Design review of a minibinder against an SMI1/KNR4 family protein

The target was an SMI1/KNR4 family protein from Micromonosporaceae, and the sequence used may represent a single domain of it.

Target sequence: MNQYVERLARMVPPPARLSAPPNWPAVERSLGFALPGDYKDLVDRYGPGRFDDFLAVLAPGHPVPRLDLSRGVAEAADTVRAYASSGEALPAPVDNLTAVALTDNGDTVYWLREPGSAPDRWRVTVNGARDFGEWHLFDGCLAHFLVAVLNREWVVPAFADDFPYPDVAPTFTPYGY

The starting design was a 71-residue minibinder: MRRSKFEALEALAEVADAEPDGRVPPPVMFKALSAYFNVSAFFPEAISDDLVEKAERLRRVYEELGGSLSR

Co-folded model of the target and the binder:
């Protein structure tokens, strides 16, 4: 189990009941690339849902199309291509920016898939719904990013100023239960 | 309920109101519309008739400029 997923689970209790974990080899074959171990552990432990009623991690087979990993990745890539076509600077080529989470306000969290980097070393960057050519890099994996944001150790300028909720422990709300 | 979850709706309204002045670049229109449709899919009860009208007007302008919201 990834160390940050373990820490996240202590901070934000996962659901008591989960559906079967994804068939990760099949998911990876369909995507055409391997996924980070922290992401797989995160999805296995929590399933589809929202952190603190705001941030949803994309999951394989999610019933909401924009939150389904395969479809959400493709839709976000089209969005980033539109930004590039408009002449906006990107922090990396479109193919190296892979969406992994969305906020209720339309902010998008991406893996930065740097050439030559193994999936476990991919860092995370955020483009806010109202950002123009600004990308907020976090120097760590997705699970580390979630711990840092939910513990208020790192502030994403693009995120809502009341996320995470002040003065209460963050929660996870499963989708469909 | 989180007050800030309506920021995408407020941003759409602001962008739509500013668009007739000719100061809204297409990527700004795209981001506002994309965030609006995402919120409206999850929280349709938060969408006023006025906001629907603004979103449809902005969408038409964006598409007239050669933009696309669907693939």
């Amino acid at each position: 189990m990834n160390q940050y997923v373990e820490r996240l689970a202590r901070m934000v209790p996962p659901p008591a009941r989960l559906s079967a974990p994804p068939n990760w080899p099949a998911v990876e074959r369909s995507l055409g690339f391997a996924l980070p171990g922290d992401y797989k552990d995160l999805v296995d432990r929590y399933g589809p849902g929202r952190f603190d009623d705001f941030l949803a991690v994309l999951a394989p087979g999610h019933p909401v199309p924009r939150l389904d990993l395969s479809r959400g990745v493709a839709e976000a890539a089209d969005t980033v291509r539109a930004y590039a076509s408009s002449g906006e600077a990107l922090p990396a080529p479109v193919d190296n920016l892979t969406a992994v989470a969305l906020t209720d306000n339309g902010d998008t969290v991406y893996w930065l898939r740097e050439p030559g980097s193994a999936p476990d070393r991919w860092r995370v960057t955020v483009n806010g719904a109202r950002d123009f050519g600004e990308w907020h890099l976090f120097d760590g994996c997705l699970a580390h990013f979630l711990v840092a944001v939910l513990n208020r150790e790192w502030v994403v300028p693009a995120f809502a100023d009341d996320f995470p909720y002040p003065d209460v422990a963050p929660t996870f709300t499963p989708y469909g239960y | 309920m989180r007050r800030s979850k309506f920021e995408a709706l407020e941003a759409l309204a602001e962008v739509a109101d500013a668009e007739p002045d000719g100061r809204v670049p297409p990527p700004v229109m795209f981001k506002a519309l994309s965030a609006y449709f995402n919120v409206s899919a999850f929280f349709p009860e938060a969408i006023s008739d006025d906001l629907v009208e603004k979103a449809e007007r902005l969408r038409r302008v964006y598409e007239e400029l050669g933009g696309s919201l669907s693939r």

The site on the target spanned helices bearing R66, L67 and Y83, strands bearing R50, F54 and L102, and loops around D52, D104, R130 and D162. All structures and effects described here were computed by comparing predicted complexes, and none was measured. Each candidate was made from the best design up to that point, called the reference, and judged against it. Mutations always refer to the binder.

The first candidate was F30L/S70P. F30, on the binder's second helix, had rested against target T79 and Y83, while S70 in the tail had no stable partner. Binding was evaluated for the pair, which was predicted to help, and this became the reference. L30 lay against target A82 and Y83, and P70 reached D78 and T79. Binder N38 also gained hydrogen bonds to target R66 and G106. Leucine may have fitted the target helix better, or proline may have steadied the tail against it.

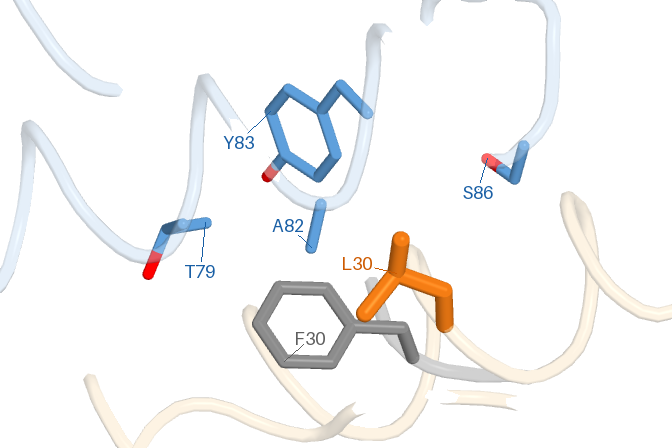
F30L is shown with the old side chain in gray, the new one in orange, and target T79, A82, Y83 and S86 in blue. Each close-up shows one of several predicted models, with close polar atoms joined by dashes; the text counts only contacts that most of the models share.

A8L/L30F enlarged an alanine whose backbone bonded to target N105, and restored phenylalanine where leucine had met A82 and Y83. With these introduced, predicted affinity fell sharply. The binder could not be placed with confidence, so no new contacts could be read. Since the starting design had docked with F30, crowding at position 8 was a plausible cause, though an unproven one.

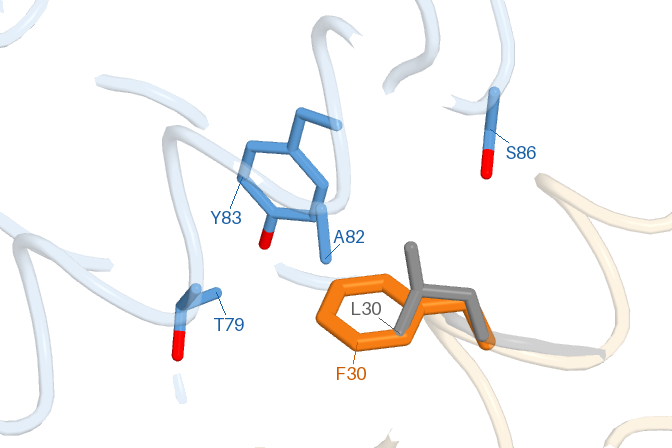
L30F is shown beside target T79, A82, Y83 and S86.

R2K/L30M changed the same leucine along with R2, which had formed salt bridges with target D52 and D162, bonded to their backbones, and lain against F54, F163 and Y165. This binder was predicted to underperform the reference. It too had no reliable placement. Lysine keeps the charge but lacks arginine's flat, hydrogen-bonding guanidinium group, which may have mattered, although the methionine could also have contributed.

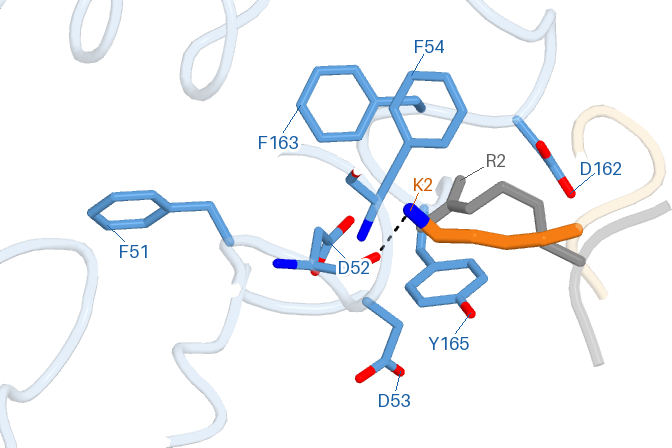
R2K is shown among target residues including D52, F54, D162, F163 and Y165.

S4L/F43W altered two binder loop residues, S4 against target A160 and F43 against D104. Taken together, the mutations appeared binding-neutral in the prediction and were not kept. L4 found no lasting partner, and W43 only grazed target R50. Binder E7 gained contact with target N105, while R2 lost part of its bonding to D52 and D162. The contacts did not make clear why that loss cost so little.

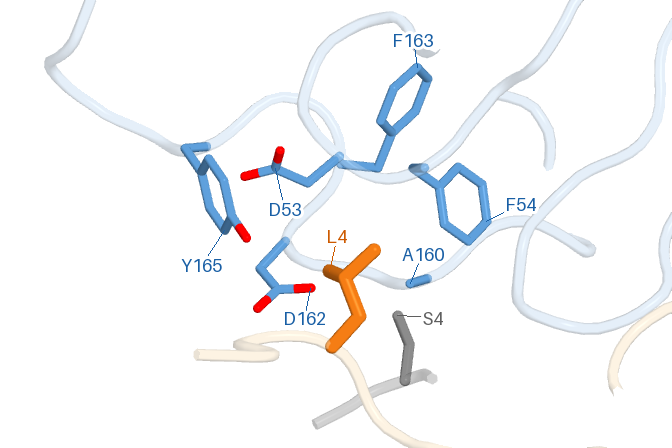
S4L is shown near target F54, A160, D162 and Y165.

In R3E/N38R, the old R3 had only brushed target D162, while N38 had bonded to R66 and the G106 backbone. Evaluated computationally, the pair helped binding and was carried forward. E3 remained peripheral. R38 kept the bond to target G106 and exchanged R66 for a hydrogen bond to Y83. Its longer reach may have been useful, though a contribution from the charge reversal at position 3 could not be excluded.

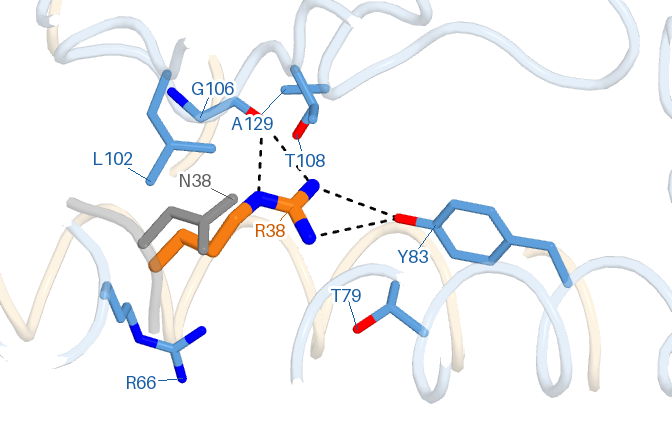
N38R is shown with target residues including R66, Y83, L102 and G106.

A11E/F42L replaced an alanine lying against target R130 and a phenylalanine lying on L67 and L102. With both introduced, modelled affinity rose greatly, and this candidate became the reference. E11 formed a salt bridge with target R130, and L42 retained the contact with L67. Elsewhere, binder K5 paired with target D104, the F6 backbone bonded to N105, and K31 met F132. The added charge pair and a smaller hydrophobic side chain may together have let the binder seat more closely.

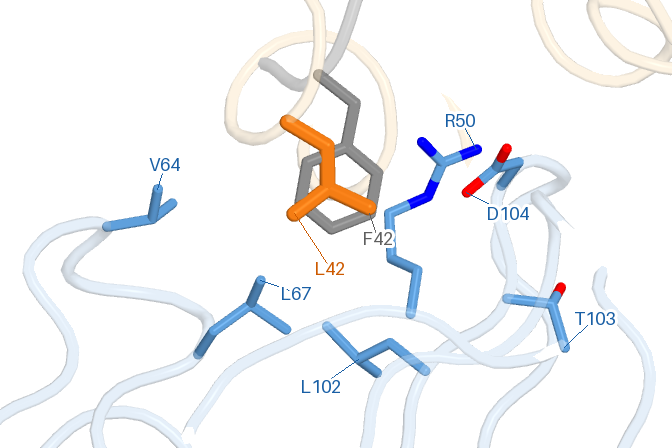
F42L is shown with target R50, V64, L67, L102, T103 and D104.

A8T/L42E changed the residues resting on target N105 and L67, respectively. The resulting binder was expected to underperform the reference by a wide margin. No trustworthy arrangement of the complex emerged. A carboxylate would probably be costly between target L67 and the acidic D104, and a branched threonine may have lacked room at position 8.

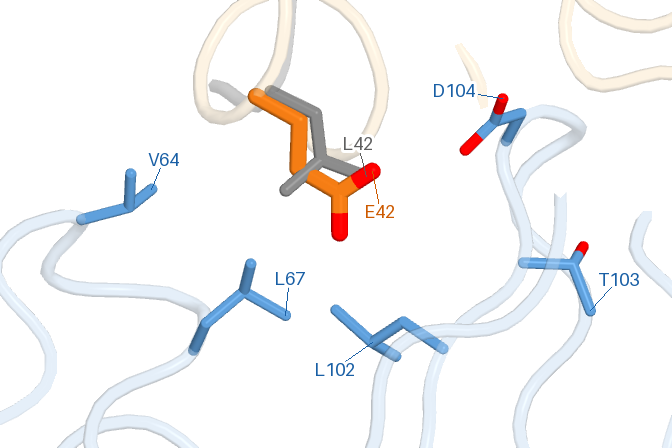
L42E is laid onto the earlier design's pose, beside target V64, L67, L102, T103 and D104.

E7F/L30F replaced a glutamate paired with target R130 and the leucine on A82 and Y83. In the prediction, the combination appeared to disfavor binding strongly. F7 kept its backbone bond to target N105 and lay against R130 without a salt bridge, while F30 touched the same residues as leucine had. The lost charge pair was the visible difference, but a poorer fit of the ring at position 30 was also possible.

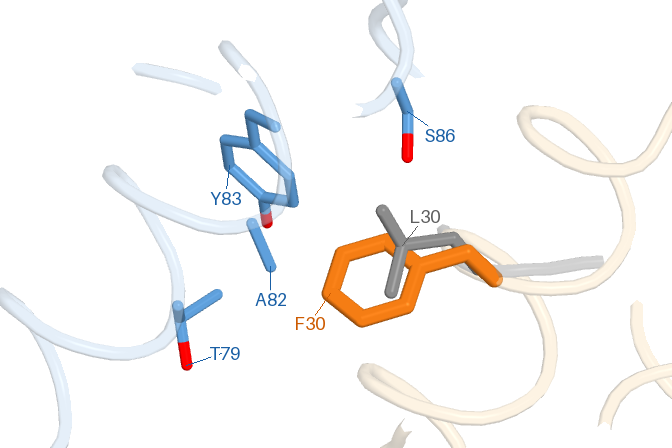
L30F is shown against target T79, A82, Y83 and S86.

F37D/F43Y involved one phenylalanine at the fringe of target R66 and another resting on D104. Binding was modelled for the pair, which neither helped nor hurt, and the reference stayed. D37 remained marginal, and Y43 added hydrogen bonds to target R50 and D104. Those gains may have been offset, since binder K31 lost its bond to target D131 and R38 its bond to Y83.

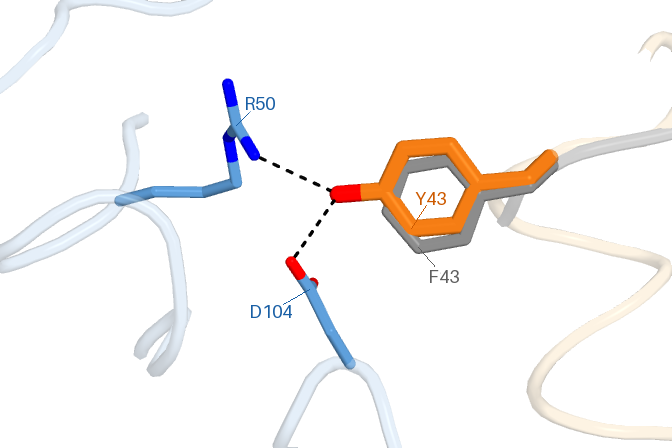
F43Y is shown with target R50 and D104.

R2Y/E7L exchanged the arginine held by target D52 and D162 and the glutamate paired with R130. With these substitutions, computed affinity fell. Y2 still lay among target F54, F163 and Y165 and bonded to D52, and L7 rested on R130. Both positions thus stayed in contact but lost their salt bridges, suggesting that filling the space did not make up for the missing charge.

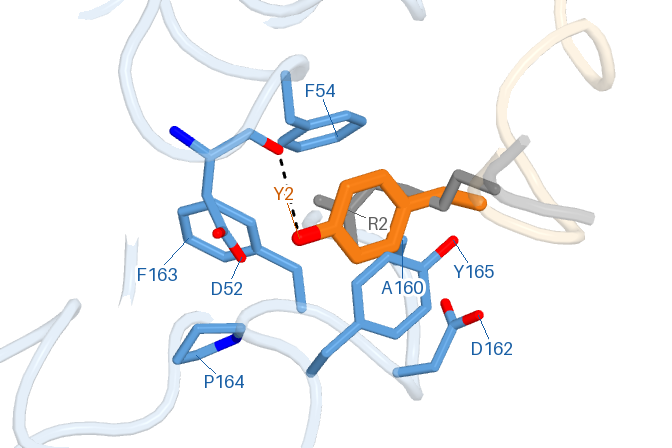
R2Y is shown among target residues including D52, F54, D162, F163 and Y165.

R2E/F37V reversed the charge between target D52 and D162 and shortened the side chain skirting R66. This binder was predicted to underperform the reference. E2 made no sustained contact, V37 stayed peripheral, and binder S4, K5 and F6 lost polar links to target D162, D104 and N105. Repulsion from the aspartates probably loosened the binder's N-terminal segment.

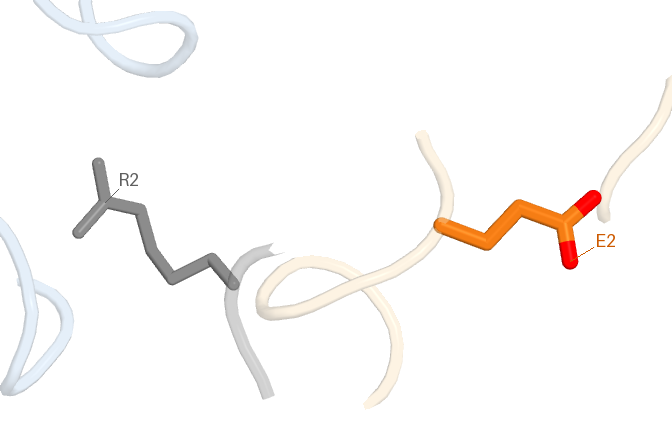
R2E is shown with the old binder laid onto the new pose and no target residue close enough to draw.

S4N/L42Y changed a serine that by then bonded to target N105 and D162, and the leucine on L67. Together, they appeared to disfavor predicted binding heavily. N4 lost its hold, as did the binder's F6 backbone on target N105, while Y42 touched R50 and L67. Because leucine had been tolerated at position 4 in an earlier reference, suspicion leaned toward tyrosine, whose bulk and hydroxyl may have suited this patch poorly.

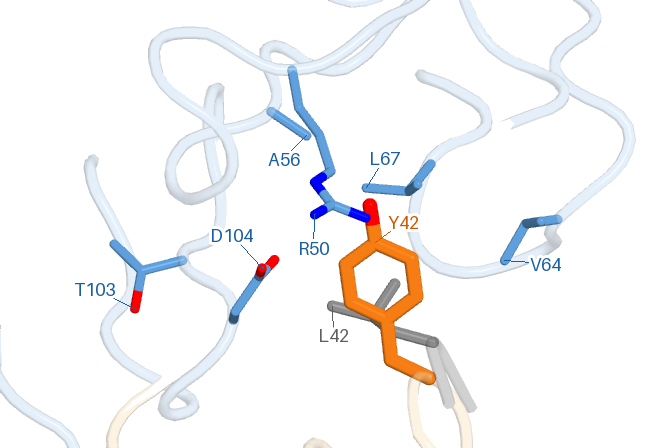
L42Y is shown with target R50, A56, V64, L67, T103 and D104.

L30K/R38F replaced the leucine on target A82 and Y83 and the arginine bonded to Y83 and G106. Binding was computed for the pair, which hurt it severely. K30 turned toward target D78 and T79 and paired with E75, while F38 lay among R66, L67, L102 and D104. Both had left Y83, and binder K31 lost its salt bridge with target E88. The new contacts apparently could not compensate for disturbing this region.

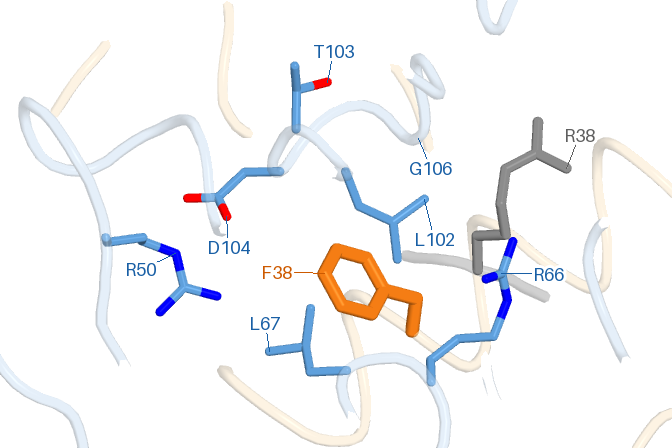
R38F is shown with target residues including R66, L67, L102, D104 and G106.

R2E/K31R again reversed the charge facing target D52 and D162. It also replaced K31, which had paired with target E88, bonded to N127 and the D131 backbone, and lain against Y83 and F132. With both introduced, predicted affinity dropped. R31 kept most of the lysine's contacts and added bonds to the backbones of target G128 and A129, but E2 again disengaged. That was the likelier cause, leaving the value of R31 unresolved.

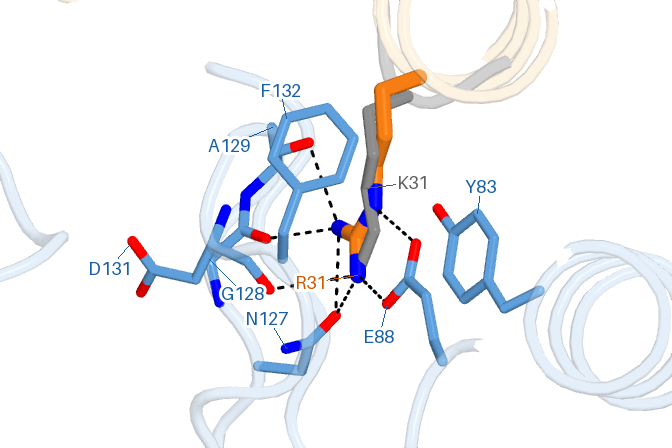
K31R is shown with target Y83, E88, N127, G128, A129, D131 and F132.

K31A/F43L shortened that same lysine and replaced the ring on target D104. This binder fell short of the reference in modelled binding. A31 scarcely reached target Y83 and A129, and binder R38 lost its bond to Y83, whereas L43 still rested on D104. Loss of the lysine's polar network was the more probable explanation.

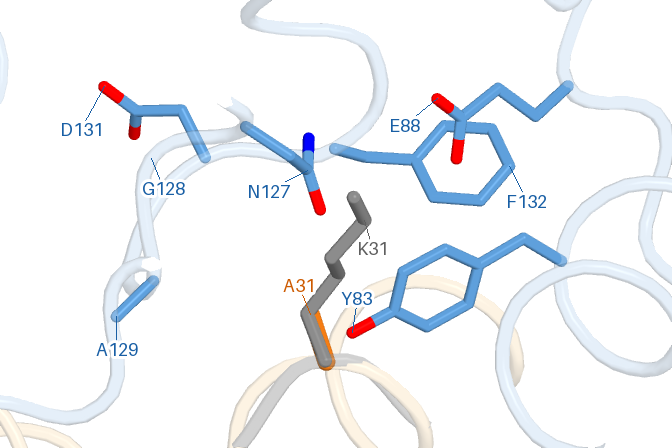
K31A is shown with target residues including Y83, E88, N127, D131 and F132.

R38L/F43R changed the arginine bonded to target Y83 and G106 and the phenylalanine on D104. As a pair, they appeared neutral for predicted binding and were not adopted. L38 lay against target L102 and G106. R43 formed a salt bridge with target D104 and bonded to the D53 backbone, but sat near the like-charged R50, and binder K5 lost its own pairing with D104. Gains and losses may have cancelled.

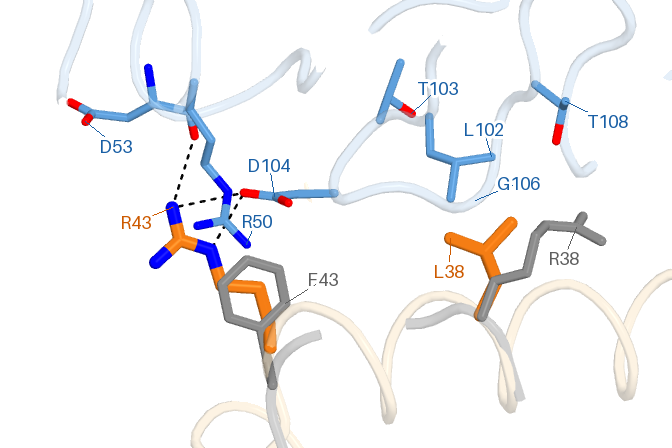
R38L/F43R is shown with target residues including R50, D53, L102, D104 and G106.

L42N/F43Y altered the neighbors resting on target L67 and D104. Binding was evaluated for the pair, which was predicted to hurt it greatly. N42 left target L67 and hardly reached D104, while Y43 bonded to D104. The backbones of binder F6 and E7 also released target N105. Since F43Y had been tolerated alongside F37D, the loss of a hydrophobic side chain at position 42 was the likely cause.

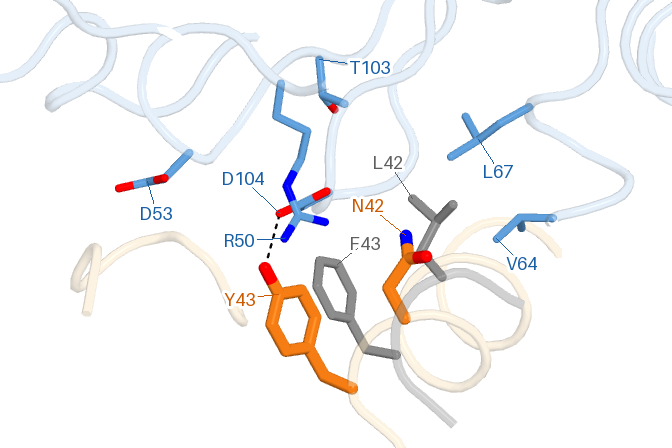
L42N/F43Y is shown with target R50, D53, V64, L67, T103 and D104.

The best design overall was the reference established by A11E/F42L, carrying R3E/A11E/F30L/N38R/F42L/S70P. It was predicted to bind far better than the starting design, and its interface was modelled with confidence.

Final sequence: MRESKFEALEELAEVADAEPDGRVPPPVMLKALSAYFRVSALFPEAISDDLVEKAERLRRVYEELGGSLPR

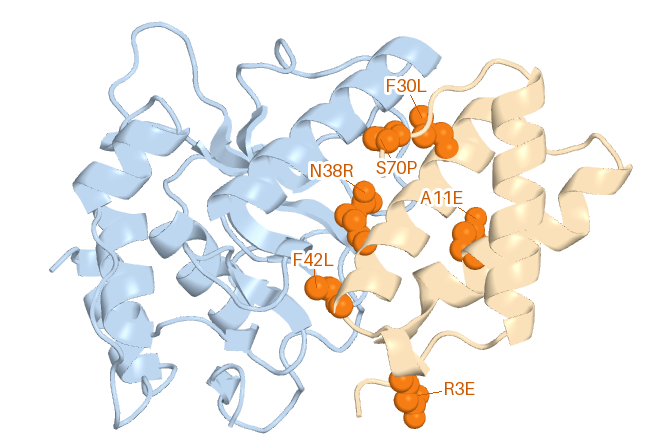
The final complex is shown with the target in pale blue, the binder in pale orange, and side chains that differ from the start as orange spheres.

Because mutations came in pairs, the preferences of single positions remained inferences. The predictions favored complementary charges: binder R2 between target D52 and D162, E7 and E11 beside target R130, and a long basic side chain at position 31 reaching target E88 and N127. They also favored moderate hydrophobic side chains, with leucine at 30 on target A82 and Y83, leucine at 42 on L67, and proline at 70 against D78 and T79. Alanine was the preferred residue at position 8, next to target N105. Arginine suited position 38, although leucine was tolerated there alongside R43, and positions 37 and 43 seemed comparatively permissive. The predictions argued against replacing R2 or E7, truncating K31, enlarging A8, placing a ring or a charge at position 30, or putting a polar side chain at position 42.